# Side-chain swaps in an antibody against a bacterial GIY-YIG protein

The starting design is an antibody Fv that sits across helices and loops of a bacterial GIY-YIG domain-containing protein. All structures and binding effects here are inferred by computation, not observed in experiments.

Target: MHSKRTLHHHVYVVLLDEGIAQLRSVQKLNPDRDLKKPCVYVGMTGIAPSLRFKKHKAGYKSSRYVRTYGIRLMPELYEALNPLSYDEAVIAEQGLARKLRSEGYTVVGGH

Starting design: VH: QVQLVQSGAEVKKPGASVKVSCKAFGYTFTSYDMHWVRQAPGQGLEWVGWISHSGSLTNYAQKFQGRVTMTRDTSISTAYMELSRLRSDDTAVYYCARWTGSLGIFDIWGQGTMVTVSS VL: DIQMTQSPSSVSASVGDRVTIACRASESITVFLNWYQQRPGKAPQLLIYAARKLRSGVPSRFSGSGSGTDFTLTINSLQPEDFATYYCQQFLKTPLTFGGGTKLEIK

This is the structural model for those sequences.
């Protein structure tokens, strides 16, 4: 028995300017952060991550973290996980955020 | 070309300590976290802990907390794992393994260091 | 902690056989699962990452499938060099945990 899935969803990671770590809300989410690891945003999308990043920077349905602090995508942290089904991407977004946080990254997003 | 070379086998008595070294070749040592995994004779793989690429953060499996210390010396591209208060069930092969942040995998493993704890 | 359960613990097979090895996680790990091969006296080597992606240089007779809690490694036409022990490993969160291993032996 073979299952078919539509695998056109993606998780992604955006490098954020380190100034985001000054926010108390971000510090509270990241109590075990390594100050020498990057600050990142984790998200998911049904389109190419590069296009999603451009939409963030343009303010379209954007995260304030990515709009204000976003520098570039970090495909080295996510491209091996893609592509995913919608249901897989929802859970993988949360898992990737948790994984990166446990590795010392300062992480926002991951919903 | 890319490889991890570990120190030689050790024989220790219960209560002693052992410090295993793991020297990196062929890559930028400070760009990767280092993990340690052990394997008792005839048994499976067991994660011991990790040290971040900068050495500023460590995380140890609960059973080793308080007995293991992981460090690194970036000037000689070497990671270390020290295990204290050794007991016979610490007898195992100890591996260092490079953690690739992009894939979350152990892509390069050292050759292993046998640590034997016996009276 | 996320427990990883492998089955079977050992399997006997002949060259040319198709073998499947199962791995179950105690909670969903989506695709955060790797498969390693360990030959006797050697360090483990990565075969498959992210549940279903082959490491460069790994023969296409190896494949991985699954997501969530249930995963399978398949070897479609066993070769003599494939007789080894295989481990799954979750990388979703620390402590990183391995399955108990599956020893693949020649019949």
């Amino acid at each position: 028995m073979h299952s078919k899935r539509t695998l056109h969803h993606h998780v992604y990671v955006v490098l954020l300017d380190e100034g985001i770590a000054q926010l108390r809300s971000v510090q509270k989410l990241n109590p075990d952060r390594d100050l020498k690891k990057p600050c990142v945003y984790v998200g998911m999308t049904g389109i190419a991550p590069s296009l999603r990043f451009k939409k963030h920077k343009a303010g379209y349905k954007s995260s304030r973290y990515v709009r204000t602090y976003g520098i570039r995508l970090m495909p080295e942290l996510y491209e091996a996980l893609n592509p995913l089904s919608y249901d897989e991407a929802v859970i993988a977004e949360q898992g990737l955020a948790r994984k990166l946080r446990s590795e010392g990254y300062t992480v926002v997003g991951g919903h | 070309q890319v490889q991890l070379v570990q120190s030689g086998a050790e024989v220790k008595k219960p209560g002693a300590s052992v410090k295993v070294s793991c020297k990196a070749f062929g890559y930028t040592f400070t760009s990767y976290d280092m993990h340690w995994v052990r394997q008792a004779p005839g048994q499976g793989l067991e994660w011991v802990g990790w040290i971040s690429h900068s050495g500023s953060l460590t995380n140890y499996a609960q059973k080793f907390q308080g007995r293991v210390t992981m460090t690194r010396d970036t000037s000689i591209s070497t990671a270390y794992m020290e295990l204290s208060r050794l007991r016979s069930d610490d007898t195992a092969v100890y591996y260092c393994a490079r953690w690739t942040g992009s894939l979350g995998i152990f892509d390069i493993w050292g050759q292993g260091t046998m640590v034997t704890v016996s009276s | 902690d996320i427990q990883m359960t492998q089955s079977p613990s050992s399997v006997s097979a002949s060259v040319g056989d198709r073998v499947t090895i199962a791995c179950r996680a105690s909670e969903s790990i989506t695709v955060f699962l790797n498969w390693y091969q360990q030959r006797p006296g050697k360090a483990p080597q990565l075969l498959i990452y992210a549940a279903r992606k082959l490491r460069s240089g790994v023969p296409s007779r190896f494949s991985g499938s699954g997501s969530g809690t249930d995963f399978t490694l398949t070897i479609n036409s066993l070769q003599p060099e494939d007789f080894a022990t295989y481990y799954c490993q979750q990388f979703l969160k620390t402590p990183l945990t391995f399955g108990g291993g599956t020893k693949l032996e020649i019949k």

Numbering is sequential along each chain. Binder residues carry HC (heavy chain) or LC (light chain), and unprefixed residues belong to the target.

The heavy chain meets a charged loop, where HC D33 forms a salt bridge with K37 and HC S52 hydrogen-bonds to D34. Nearby, HC W50 and HC W99 lean on E103. The light chain covers a largely helical patch, with LC F32 against L81, A92, L96 and K99. Each variant is compared with the incumbent, the best design so far.

## LC R to S at position 52

With this swap present, the binder's hold is predicted to loosen sharply. The arginine hydrogen-bonds to the backbone of P83, while the serine variant has no reliable pose. That bond may be worth more than relief from the like charge of nearby R5.

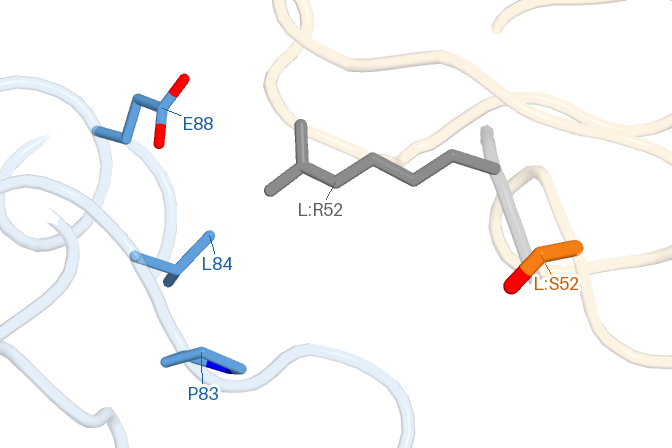
LC R to S at position 52 near P83, L84 and E88, with the old side chain gray, the new one orange and target residues blue. Each close-up shows one of several predicted models, with close polar atoms joined by dashes; a bond that most other predictions lack is treated as absent in the text.

## HC L to I at position 57

Owing to this swap, the modelled complex weakens greatly. Leucine rests against D34, and with isoleucine the binder cannot be placed with confidence. Branching closer to the backbone may disturb CDR-H2, though the contacts do not explain so large an effect.

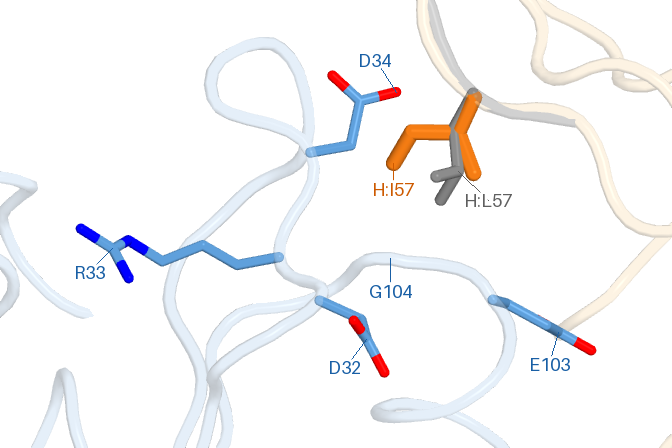
HC L to I at position 57, overlaid on the incumbent's pose near D32, D34 and E103.

## LC T to V at position 30 and K to R at position 53

Judged against the incumbent, this variant's predicted hold is far firmer. Threonine touches I91, whereas the similarly shaped but nonpolar valine also meets E88 and A92. Arginine keeps lysine's hydrogen bond to the N82 backbone and adds one to the A80 backbone. Either swap could be responsible, and both carry forward.

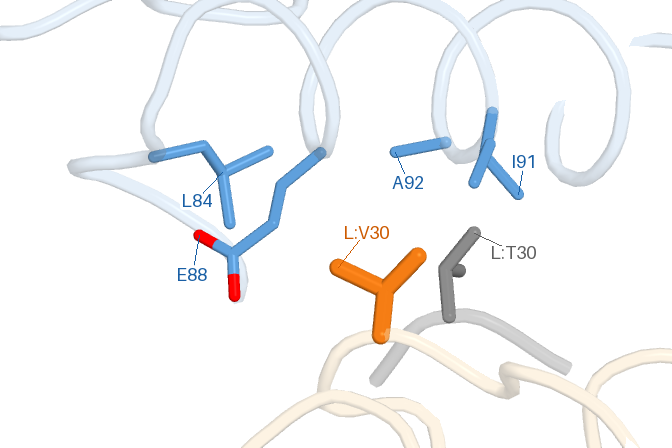
LC T to V at position 30 beside E88, I91 and A92.

## LC A to Y at position 50

Computed engagement of the target wanes steeply with this swap. Alanine fits against A80, but tyrosine meets L81 and the pose shifts, breaking the salt bridge between HC D33 and K37. The ring probably needs more room than this spot offers.

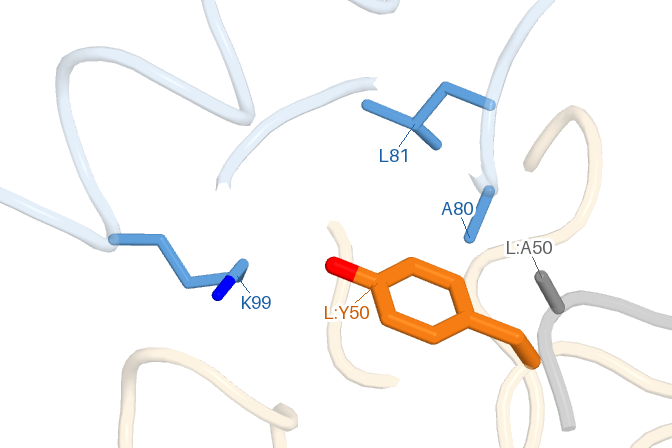
LC A to Y at position 50 near A80, L81 and K99.

## LC L to T at position 92

Provided threonine sits here, the binder's hold is expected to loosen greatly. Leucine lies against G95, and no dependable pose emerges after the swap. Glycine leaves a hollow on a helix surface, which a short, polar side chain may cover poorly.

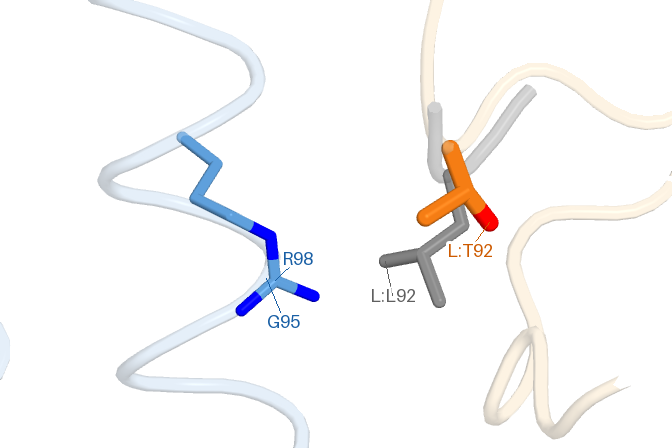
LC L to T at position 92 beside G95 and R98.

## LC F to I at position 32 and L to Y at position 92

Owing to these swaps, the predicted complex is much weaker. In the incumbent, the phenylalanine contacts L81, A92 and L96 while the leucine covers G95. The variant's placement is uncertain, and the paired change cannot show how much each swap costs.

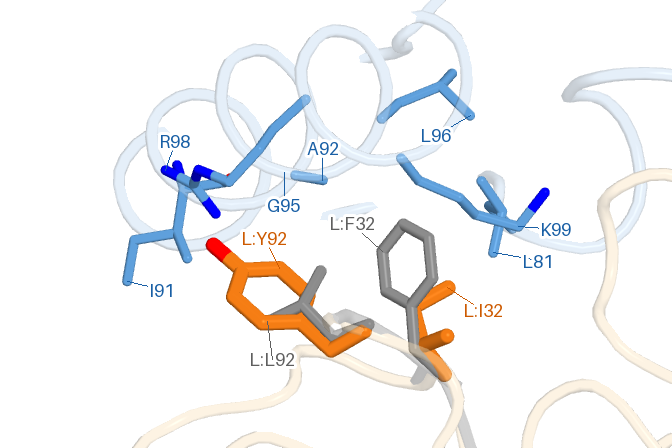
LC F to I at position 32 and L to Y at position 92, overlaid on the incumbent's pose near L81, A92, G95 and L96.

## LC F to L at position 32

Next to the incumbent, this variant has a far looser modelled hold. It finds no convincing pose, even though leucine is also hydrophobic. The patch formed by L81, A92 and L96 seems to need the reach and flat face of a ring.

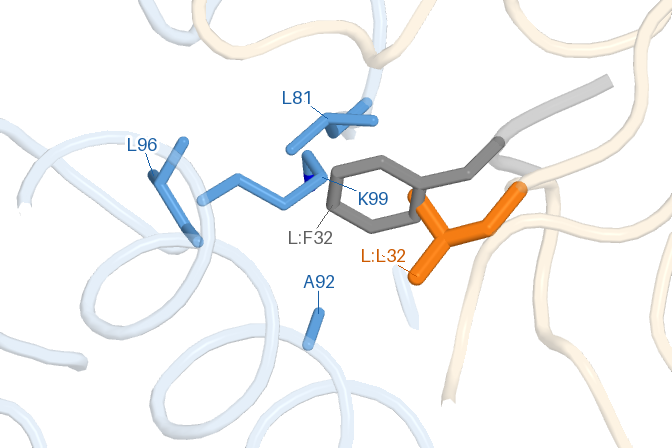
LC F to L at position 32 among L81, A92, L96 and K99.

## HC S to Y at position 56

Predicted engagement intensifies with this swap. Serine's hydrogen bond to D34 gives way to tyrosine packing against the same residue. The broader side chain may steady its neighbors, since the model also regains the bond from HC S52 to D34 and the contact of HC S54 with K36. The tyrosine joins the incumbent.

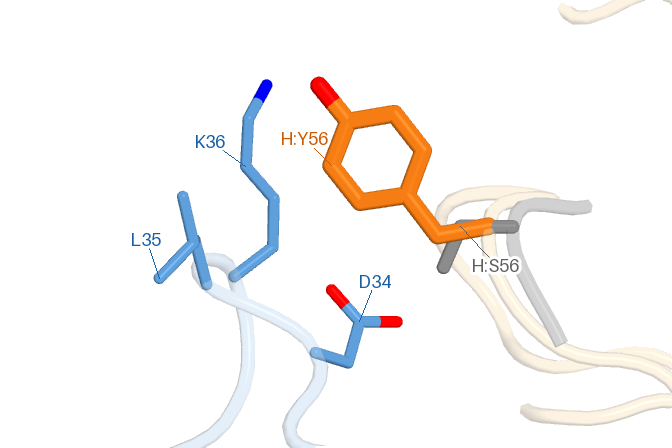
HC S to Y at position 56 beside D34, L35 and K36.

## HC S to Y at position 52

With tyrosine here, the binder's hold is predicted to slacken severely. The serine hydrogen-bonds to D34, and its replacement leaves the binding arrangement unresolved. A small hydroxyl group likely fits where a bulky ring cannot.

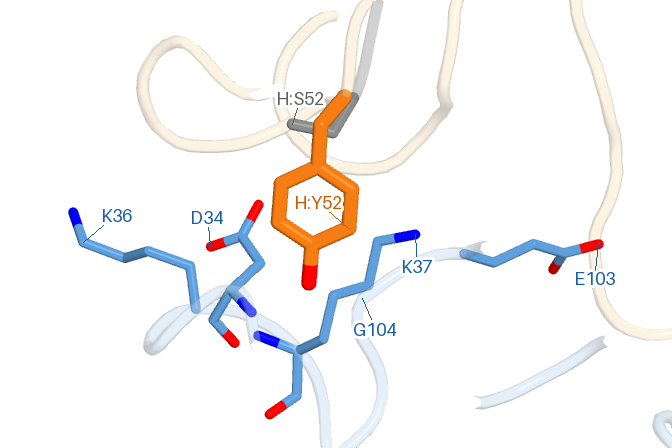
HC S to Y at position 52, overlaid on the incumbent's pose near D34, K36 and K37.

## HC S to V at position 54

As a result of this swap, the computed complex weakens. In the incumbent, serine hydrogen-bonds to D34 and touches K36. Valine only grazes D34, and HC H53 loses its packing against K36. The missing hydroxyl is a plausible cause.

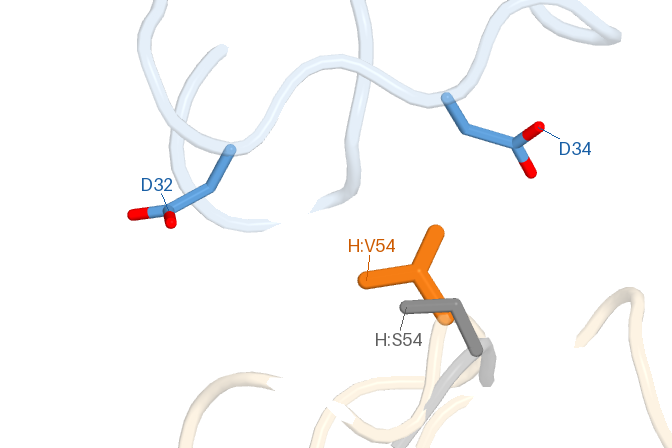
HC S to V at position 54 near D32 and D34, with the incumbent overlaid on the new pose.

## HC Y to K at position 56

Compared with the incumbent's, this variant's predicted hold is much looser. Lysine might seem a natural partner for acidic D34, yet it hardly reaches the residue that tyrosine rests on. Opposite charge apparently cannot replace the ring's packing here.

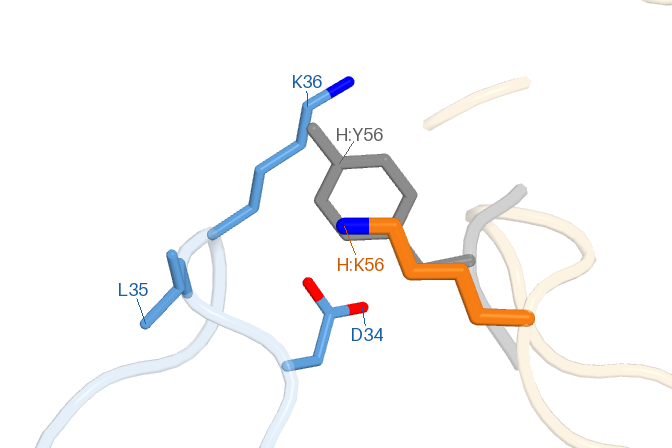
HC Y to K at position 56 beside D34, L35 and K36.

## LC F to Y at position 32

Modelled engagement falls off sharply with this swap. Tyrosine still meets L81, A92 and K99 and adds hydrogen bonds to the backbone of A92 and L96, but no longer packs against L96. Those bonds may not repay the cost of burying a hydroxyl against a helix whose backbone is already largely hydrogen-bonded.

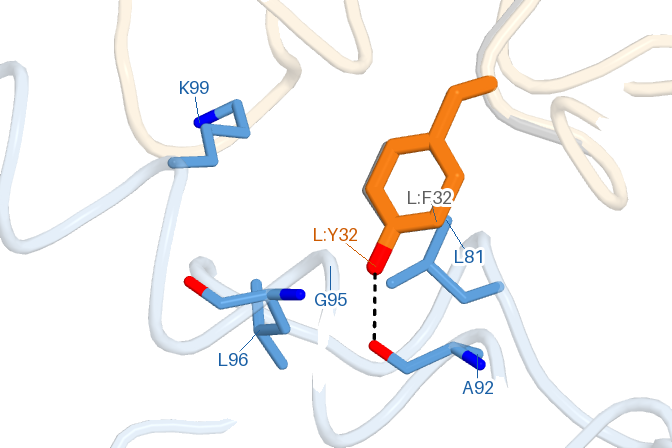
LC F to Y at position 32 among L81, A92, L96 and K99.

## HC L to F at position 103 and LC S to L at position 28

Provided both swaps are present, the hold is expected to loosen greatly. The HC side chain moves from L81 to A80, while the new LC leucine settles on I91, which serine only brushes. Elsewhere, HC Y56, HC W99 and LC V30 lose packing against D34, E103 and A92, respectively. Added bulk may unsettle the fit, but neither swap can be singled out.

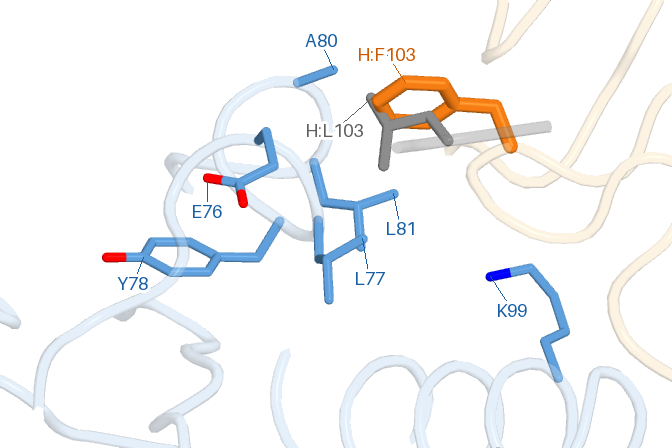
HC L to F at position 103 near L77, A80 and L81.

## HC T to D at position 100

After this swap, the predicted complex stays about as strong as before. Neither side chain keeps a lasting contact with the target, which probably explains why a new charge matters so little. The incumbent keeps its threonine.

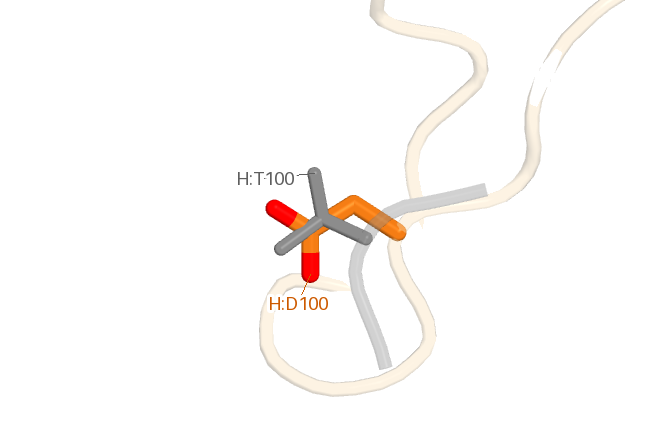
HC T to D at position 100, with no target residue close enough to draw.

## LC L to F at position 92

Judged against the incumbent, this variant's computed hold is firmer. Leucine covers G95, while phenylalanine spans I91, G95 and R98, on successive turns of a helix. The wider nonpolar face appears to fill the hollow at the glycine and reach its rims. HC S102 also gains contact with L77, and the swap carries forward.

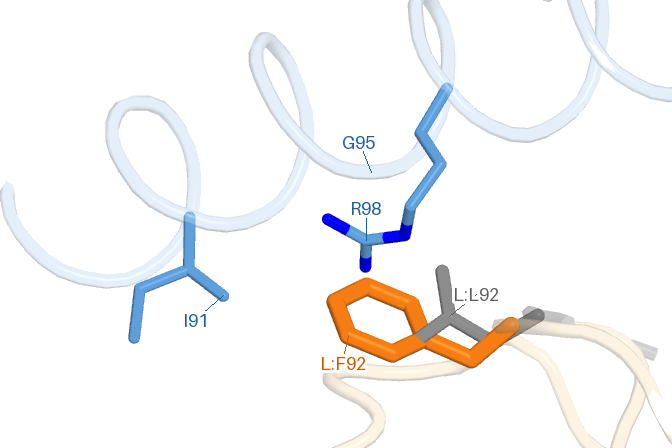
LC L to F at position 92 beside I91, G95 and R98.

## HC L to F at position 57

Predicted engagement wanes with this swap. In the incumbent, leucine only skims the target around D32, D34 and E103. Phenylalanine presses on D32, but HC Y56 loses its contact with D34, so the new contact may displace a more useful one.

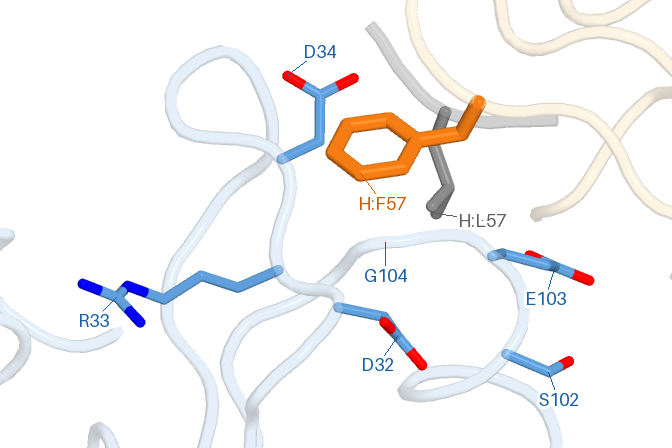
HC L to F at position 57 near D32, D34 and E103.

## HC D to Y at position 33

With this swap in place, the binder's hold is predicted to loosen dramatically. Aspartate pairs with K37, despite lying near the like-charged E103. Tyrosine touches both and hydrogen-bonds to the backbone of E103 and G104, but the salt bridge disappears, as do the bonds from HC S52 and HC S54 to D34. That polar network seems to outweigh the new contacts.

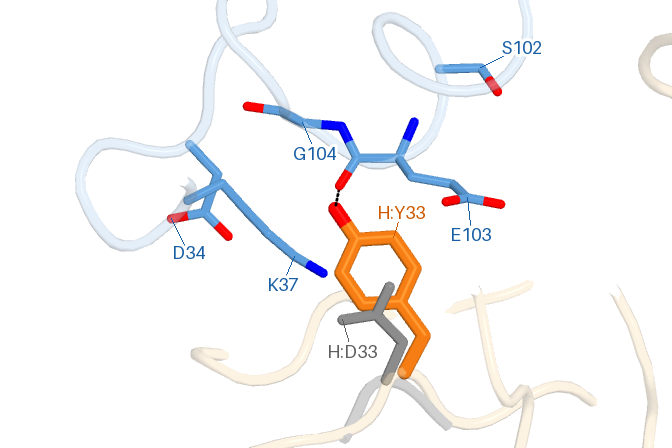
HC D to Y at position 33 near D34, K37, E103 and G104.

## What this target wants from a binder

The best design combines LC V30, LC R53, LC F92 and HC Y56. It is predicted to bind far better than the start, with a confidently modelled interface.

Final design: VH: QVQLVQSGAEVKKPGASVKVSCKAFGYTFTSYDMHWVRQAPGQGLEWVGWISHSGYLTNYAQKFQGRVTMTRDTSISTAYMELSRLRSDDTAVYYCARWTGSLGIFDIWGQGTMVTVSS VL: DIQMTQSPSSVSASVGDRVTIACRASESIVVFLNWYQQRPGKAPQLLIYAARRLRSGVPSRFSGSGSGTDFTLTINSLQPEDFATYYCQQFFKTPLTFGGGTKLEIK

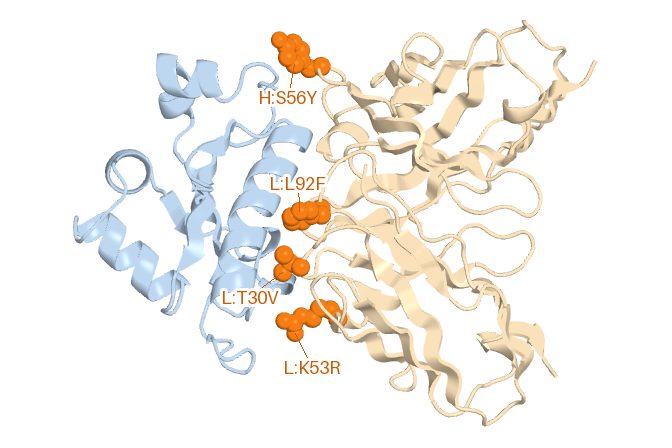
The final complex, with the target pale blue, the binder pale orange and side chains that differ from the start as orange spheres.

On the helical patch, the predictions favor nonpolar rings: LC F32 against L81, A92 and L96, and LC F92 across I91, G95 and R98. Beside them, LC A50 does better small, and LC R52 reaches the target backbone around L81 and N82. LC V30 and LC R53 are favored as a pair, adding packing and backbone hydrogen bonding.

At the charged loop, the predictions favor acidic HC D33 opposite K37, small hydroxyl side chains at HC S52 and HC S54, and the ring of HC Y56 against D34. HC W50 and HC W99 contact E103, though no variant tests them.

The swaps to avoid, on these predictions, add bulk at LC A50 or HC S52, remove the salt bridge, or shorten LC R52. Even close relatives can be costly: LC F32 tolerates neither leucine nor tyrosine, and HC L57 outranks both isoleucine and phenylalanine. A new contact is worth judging by what the rest of the interface gives up for it.